The target was the manganese transport regulator from Eubacteriales.

Target sequence: MEKLSAAMENYLKTIYSICRFNTMTHVSEIAAKMNLSKASVCRATDILSDKGLSRKDKYRDLSFTAEGLYQAELISNKYDIIQTFLNEVLDVDPSVAEKDACSFEHSISLKSLQSMKHCIKNNKMDETVRKKSEQF

Starting minibinder sequence: MKEEKIEEIEKELEELKKEDLDVKSKALVAALNRALDVIELSDDEEERRETIDHVYQKLKEALEEEGVDKKRLEKFEKIFEKLVEVYEE

Structure prediction before any mutation:
């Protein structure tokens, strides 16, 4: 798969967040969530469809293809790991951590993500041990 | 042990990633891997529950498709069952 632009990956992540219980979304929902014009979203979703990542019906309802869902799962997982690391390990404010995670997710290496996961796990273990020892 | 179940799930998912998977199977592996990470790493119970529901829905959709690789789908189902056990502990 050719590497997607940062903008396209942000669209995939946003569509994924909307579609968790529904199989479809609409350009207006995406535009509202991203605070963008319907025209911009319509062109972006046309690009996603041309790349084989989504499908549109004649009512402009959008759904993922299997490839689109695969890519959305990957980018959403990267986002979750980075956001959690910044917030819980580095104590970055949640709103800042979300913004920075959106910026980093497009370029971060798998090795860096794996290291972040280990730091998060170790941080949770360390907090548990620390709380128990503080009670005595 | 919950930690032993997590390690077992991780190993099984890594082994599946080494197979020559079709795109639908790749999406299921990615969904299961993400769900494990969310359950392990997130303190947000709503997020944890929604992640389980998401994987359940995708697995249910895969079961209803014609021509599905039933042996591979059984592997995904067993991994999901372990994931639910981890979530409920």
């Amino acid at each position: 798969m050719e590497k997607l632009s940062a903008a396209m990956e942000n669209y995939l992540k946003t569509i994924y967040s909307i579609c968790r219980f529904n199989t479809m979304t609409h350009v207006s929902e995406i535009a509202a969530k991203m605070n963008l014009s319907k025209a911009s979203v319509c062109r972006a979703t046309d690009i996603l469809s041309d790349k084989g990542l989504s499908r549109k019906d004649k009512y402009r309802d959008l759904s993922f293809t299997a490839e689109g869902l695969y890519q959305a799962e990957l980018i959403s997982n990267k986002y979750d790991i980075i956001q959690t690391f910044l917030n819980e390990v580095l104590d970055v404010d949640p709103s800042v951590a979300e913004k920075d995670a959106c910026s980093f997710e497009h370029s971060i290496s798998l090795k860096s993500l794996q290291s972040m996961k280990h730091c998060i796990k170790n941080n949770k273990m360390d907090e548990t041990v620390r709380k128990k020892s503080e009670q005595f | 042990m919950k930690e032993e179940k997590i390690e077992e799930i991780e190993k099984e998912l890594e082994e599946l990633k080494k197979e020559d998977l079709d795109v639908k199977s790749k999406a299921l592996v990615a969904a299961l891997n993400r769900a494990l990470d969310v359950i392990e790493l997130s303190d947000d119970e709503e997020e944890r529950r929604e992640t389980i529901d998401h994987v359940y829905q995708k697995l249910k959709e895969a079961l209803e498709e014609e021509g599905v690789d039933k042996k591979r789908l059984e592997k995904f189902e067993k991994i999901f069952e372990k994931l639910v056990e981890v979530y409920e502990e």

All structures and effects on binding were computed rather than measured, and may be mistaken.

The first design carried R34H. In the binder's second helix, R34 hydrogen-bonded to target Y16, lay against Y16, S76 and N77, and formed a salt bridge with D80. As a result of the mutation, much of the predicted affinity was lost relative to the starting design, which remained the baseline. No reliable bound arrangement emerged. Histidine is shorter than arginine and mostly neutral, so it probably could not replace the long, charged link to target D80.

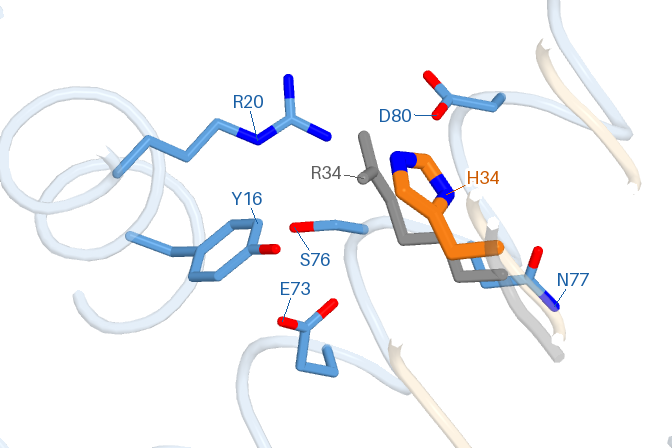
R34H near target Y16, S76, N77 and D80, with the old side chain in gray, the new one in orange and target residues in blue. In every panel, a dashed line is a polar contact in that particular model; some don't hold up in repeat predictions, and the text doesn't count them.

A31G removed a methyl group from the same helix, where it had rested against target E73. The variant's modelled grip neither tightened nor loosened, and the baseline stood. Glycine only grazed E73, while binder R34 came near the like-charged target R20. The methyl contact apparently contributed little.

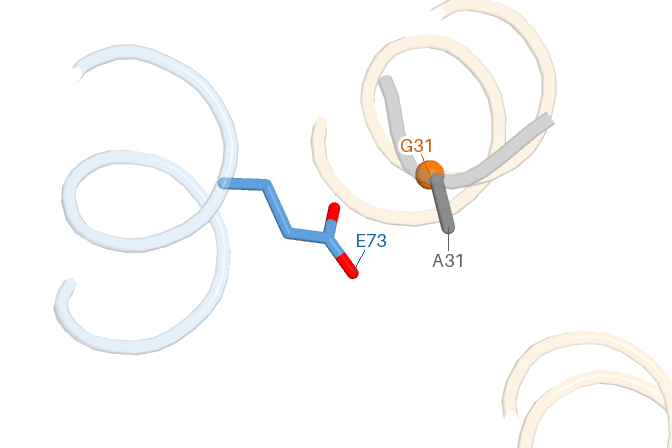
A31G beside target E73.

H54T altered the binder's third helix, where the histidine lay against target Y16 and hydrogen-bonded to both Y16 and E73. The mutation was predicted to weaken binding greatly. The variant could not be placed on the target with confidence. A short, branched threonine presumably could neither span the two hydrogen-bond partners nor offer the tyrosine a flat ring.

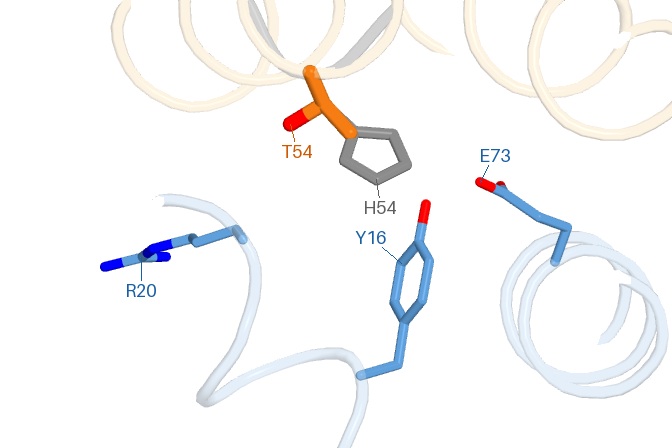
H54T laid onto the baseline pose, with target Y16, R20 and E73.

D43N changed a binder loop residue that formed a salt bridge with target K124 but also sat near the negative E88. The variant was expected to associate more readily than the baseline. Asparagine hydrogen-bonded to both target residues, suggesting that a neutral amide of similar size relieved the repulsion while keeping a link to the lysine. The D43N design became the baseline.

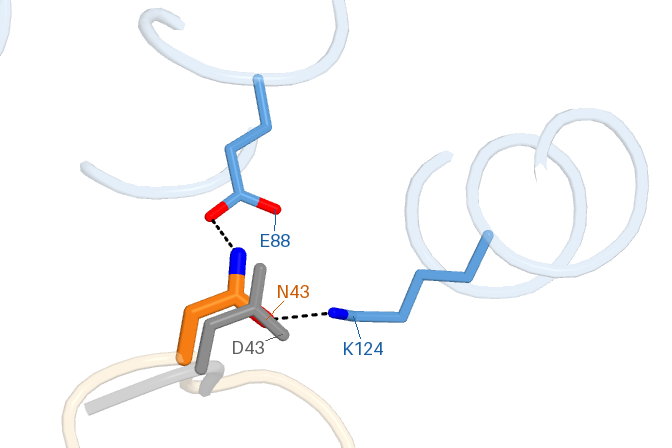
D43N with target E88 and K124.

D37R reversed a charge in the binder's second helix, where the aspartate hydrogen-bonded to target N77 and lay against K117 in a salt bridge. After this mutation, the binder showed a large loss in computed affinity. No convincing complex was obtained. Arginine likely brought both excess bulk and a repelling charge to a spot beside the target's lysine.

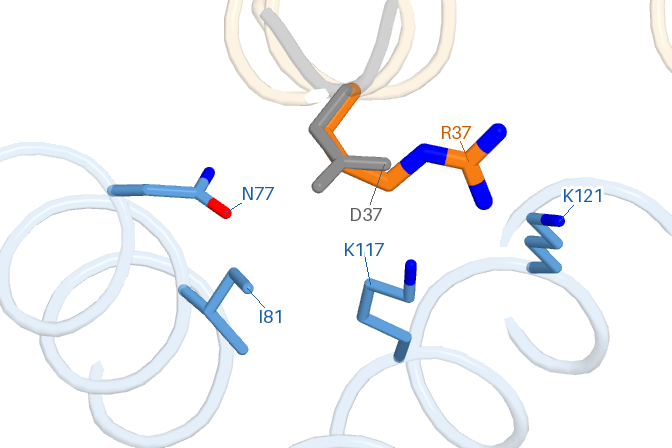
D37R superimposed on the baseline pose, with target N77, I81, K117 and K121.

A30S added a hydroxyl to a second-helix alanine nestled against target Y70 and E73. Predicted affinity fell sharply as a result. The binder's placement became uncertain, leaving no new contacts to interpret. One plausible reason was that this snug site could not accommodate a polar group, which must shed water to be buried.

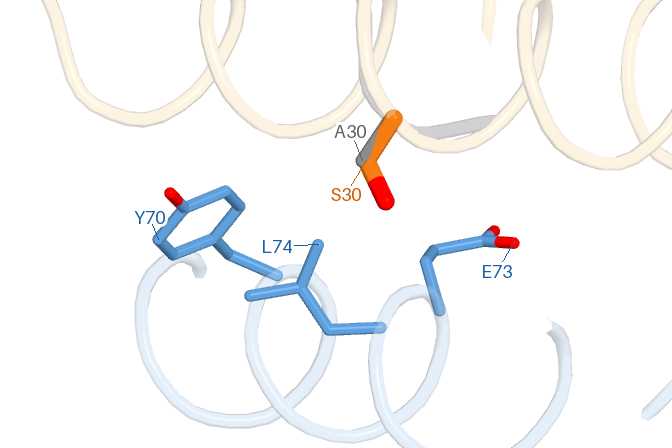
A30S laid onto the baseline pose, with target Y70, E73 and L74.

E10W replaced a glutamate in the binder's first helix that formed a salt bridge with target K121. The variant's modelled grip loosened. Tryptophan found no lasting partner on the target; elsewhere, binder L41 gained contact with target K121, and binder E50 stopped packing against target R20. Giving up a charge pair for an unengaged ring probably accounted for the decline.

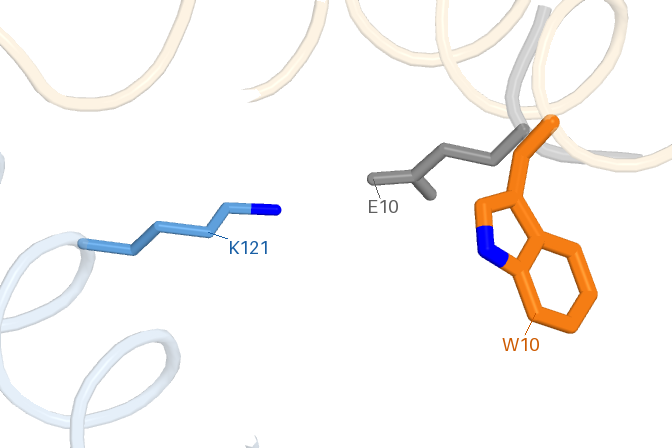
E10W with target K121.

L41S changed a second-helix leucine that leaned on target K117 and I120. The mutation greatly weakened predicted binding. No dependable bound structure was found. Small, polar serine presumably lacked the hydrocarbon surface needed to cover the target's isoleucine and the nonpolar stem of its lysine.

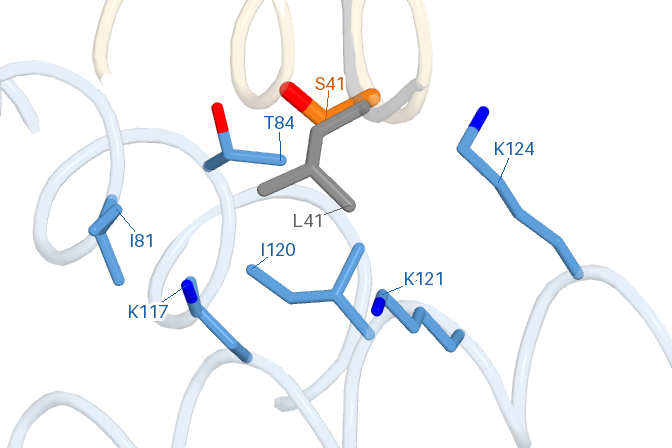
L41S overlaid on the baseline pose, with target residues including K117, I120 and K121.

K24Y exchanged a second-helix lysine that only brushed target A66 in the baseline. The variant was expected to associate far less readily. Tyrosine did settle against A66, so the contacts did not explain the loss. A closer contact was no guarantee of a better design, and D43N remained the only mutation carried forward.

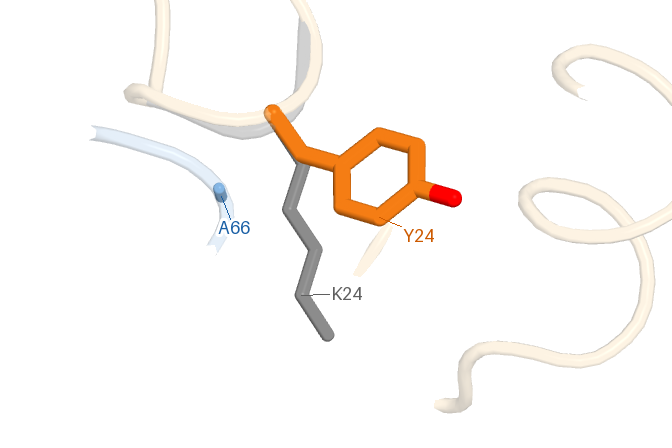
K24Y beside target A66.

K58R kept the positive charge of a third-helix residue that rested on target L69. After the mutation, the binder showed a gain in predicted affinity over the baseline. Arginine retained the L69 contact and added a salt bridge to target E73. Binder L41 also picked up target K121, while binder E50 lost its packing against target R20. Arginine's longer reach and broad charged tip probably let it serve a nonpolar and an acidic neighbor at once. D43N/K58R became the baseline.

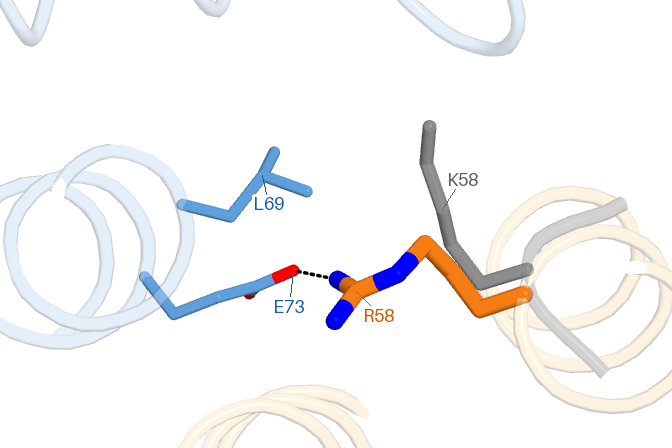
K58R with target L69 and E73.

A27M enlarged a second-helix residue tucked against target L69 and Y70. As a result, computed affinity was reduced. Methionine touched the same pair, but binder R58 lost both its contact with target L69 and its bridge to E73. Binder H54 also lost a hydrogen bond to the backbone of target R20, although binder R34 gained a bridge to target E73. The larger side chain seemed to crowd neighboring interactions out of place.

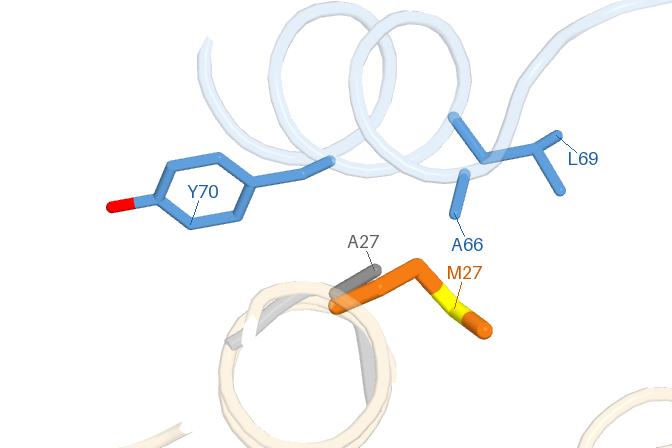
A27M with target A66, L69 and Y70.

A27G instead stripped the methyl with which that alanine met target L69 and Y70. The modelled grip was about as tight as before, and the baseline kept alanine. Glycine made only glancing contact with target Y70 and E73. Taken with the methionine result, this suggested that staying small mattered more here than making contact.

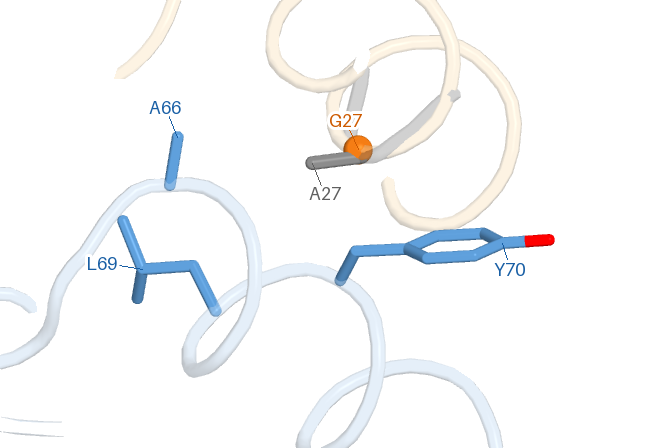
A27G with target A66, L69 and Y70.

T51R changed a third-helix threonine that had no consistent contact with the target. The mutation improved predicted binding. Arginine had no consistent contact either, but binder R34 gained a salt bridge to target E73. An indirect effect on the position of R34 was possible, though the contacts left the cause unsettled. D43N/T51R/K58R became the baseline.

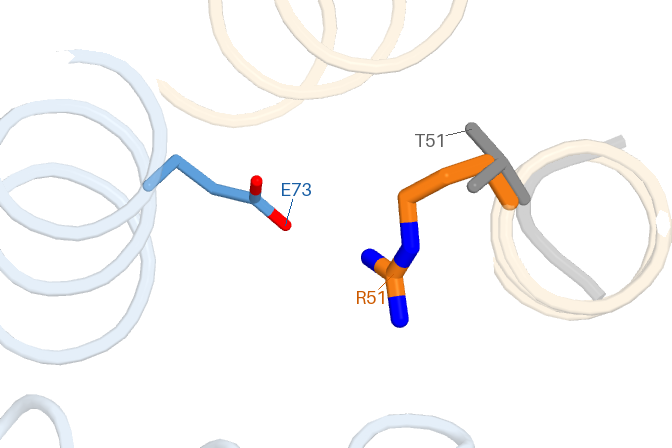
T51R with target E73.

A31M lengthened the second-helix alanine that sat against target E73. The variant was expected to associate about as readily as the baseline and was not kept. Methionine reached both L69 and E73 on the target, but E73 lost its packing with binder A30, its hydrogen bond with binder H54 and its salt bridge with binder R58. The added and forfeited interactions may have roughly cancelled.

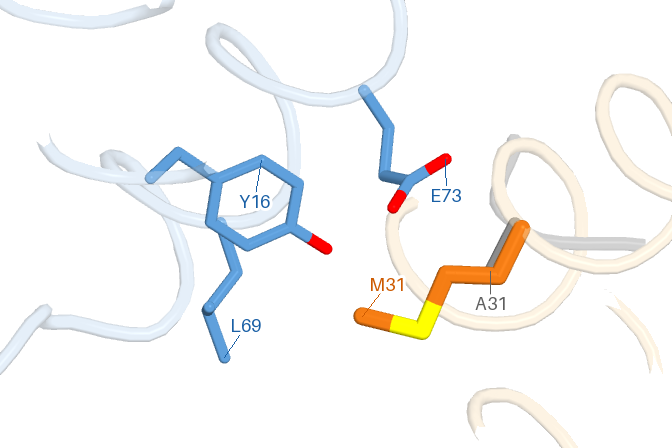
A31M with target Y16, L69 and E73.

L41I moved the branch point of the second-helix leucine, which now lay against target I120 and K121. After the mutation, predicted affinity was about level with the baseline, so leucine stayed. Isoleucine kept target I120 and met I81 and T84 in place of K121. This patch apparently accepted either shape of a medium-sized hydrophobic side chain.

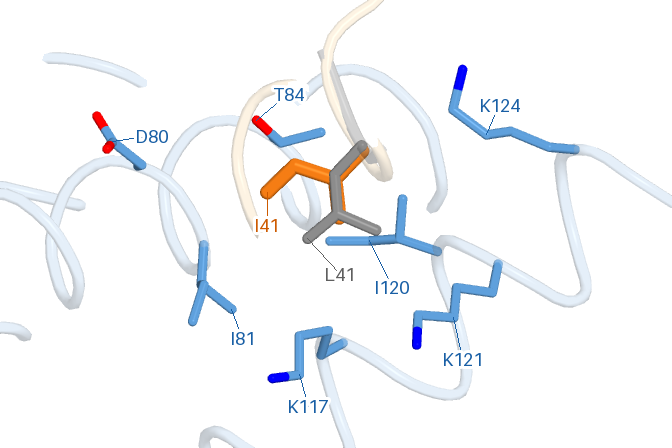
L41I with target residues including I81, T84, I120 and K121.

L41R put a positive charge in place of the same leucine, beside target I120 and K121. A great deal of computed affinity was lost as a result. The variant had no trustworthy placement on the target. Arginine probably forced a charge onto a nonpolar patch bordered by lysines, which fitted the preference for hydrocarbon suggested by serine and isoleucine.

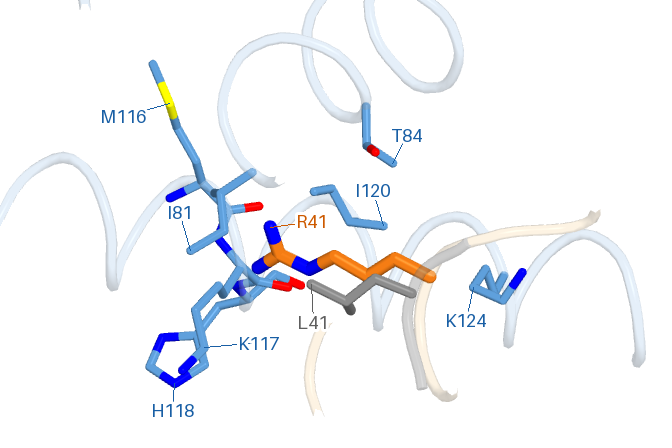
L41R laid onto the baseline pose, with target residues including I81, K117, I120 and K124.

The best design overall was D43N/T51R/K58R, which had a confidently modelled interface and was predicted to bind far better than the starting design.

Final sequence: MKEEKIEEIEKELEELKKEDLDVKSKALVAALNRALDVIELSNDEEERRERIDHVYQRLKEALEEEGVDKKRLEKFEKIFEKLVEVYEE

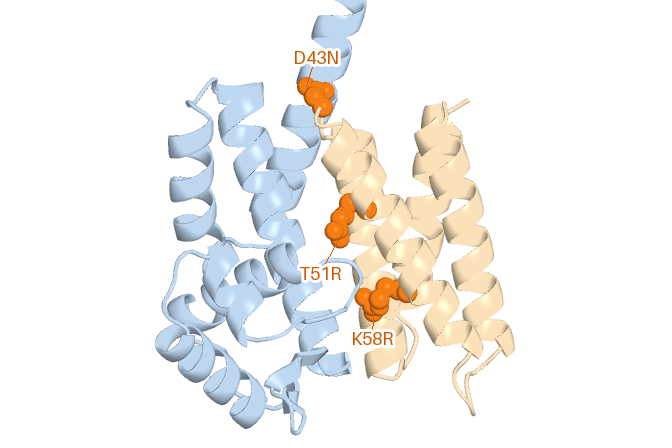
The whole final complex, with the target in pale blue, the binder in pale orange and the D43N/T51R/K58R side chains as orange spheres.

The predictions favored a binder whose second helix matched the target's alternating charged and nonpolar surface. That meant a long, positive R34 for target E73 and D80, an acidic D37 for target N77 and K117, a small, nonpolar A30 against target Y70, and leucine or isoleucine at position 41 against target I120. From the third helix, they favored H54 linking target Y16 and E73, arginine at 58 spanning target L69 and E73, and arginine at 51 despite its lack of a direct partner. A neutral amide at binder position 43 suited the opposite charges of target E88 and K124, and binder E10 was worth keeping near target K121.

On the binder, the changes disfavored in the predictions were shortening R34 or H54, reversing the charge at 37, adding polarity at 30 or 41, adding bulk at 27, and introducing tryptophan at 10 or tyrosine at 24. Position 31 tolerated both glycine and methionine without benefit. Overall, matching the local charges did more for predicted binding than adding large hydrophobic side chains.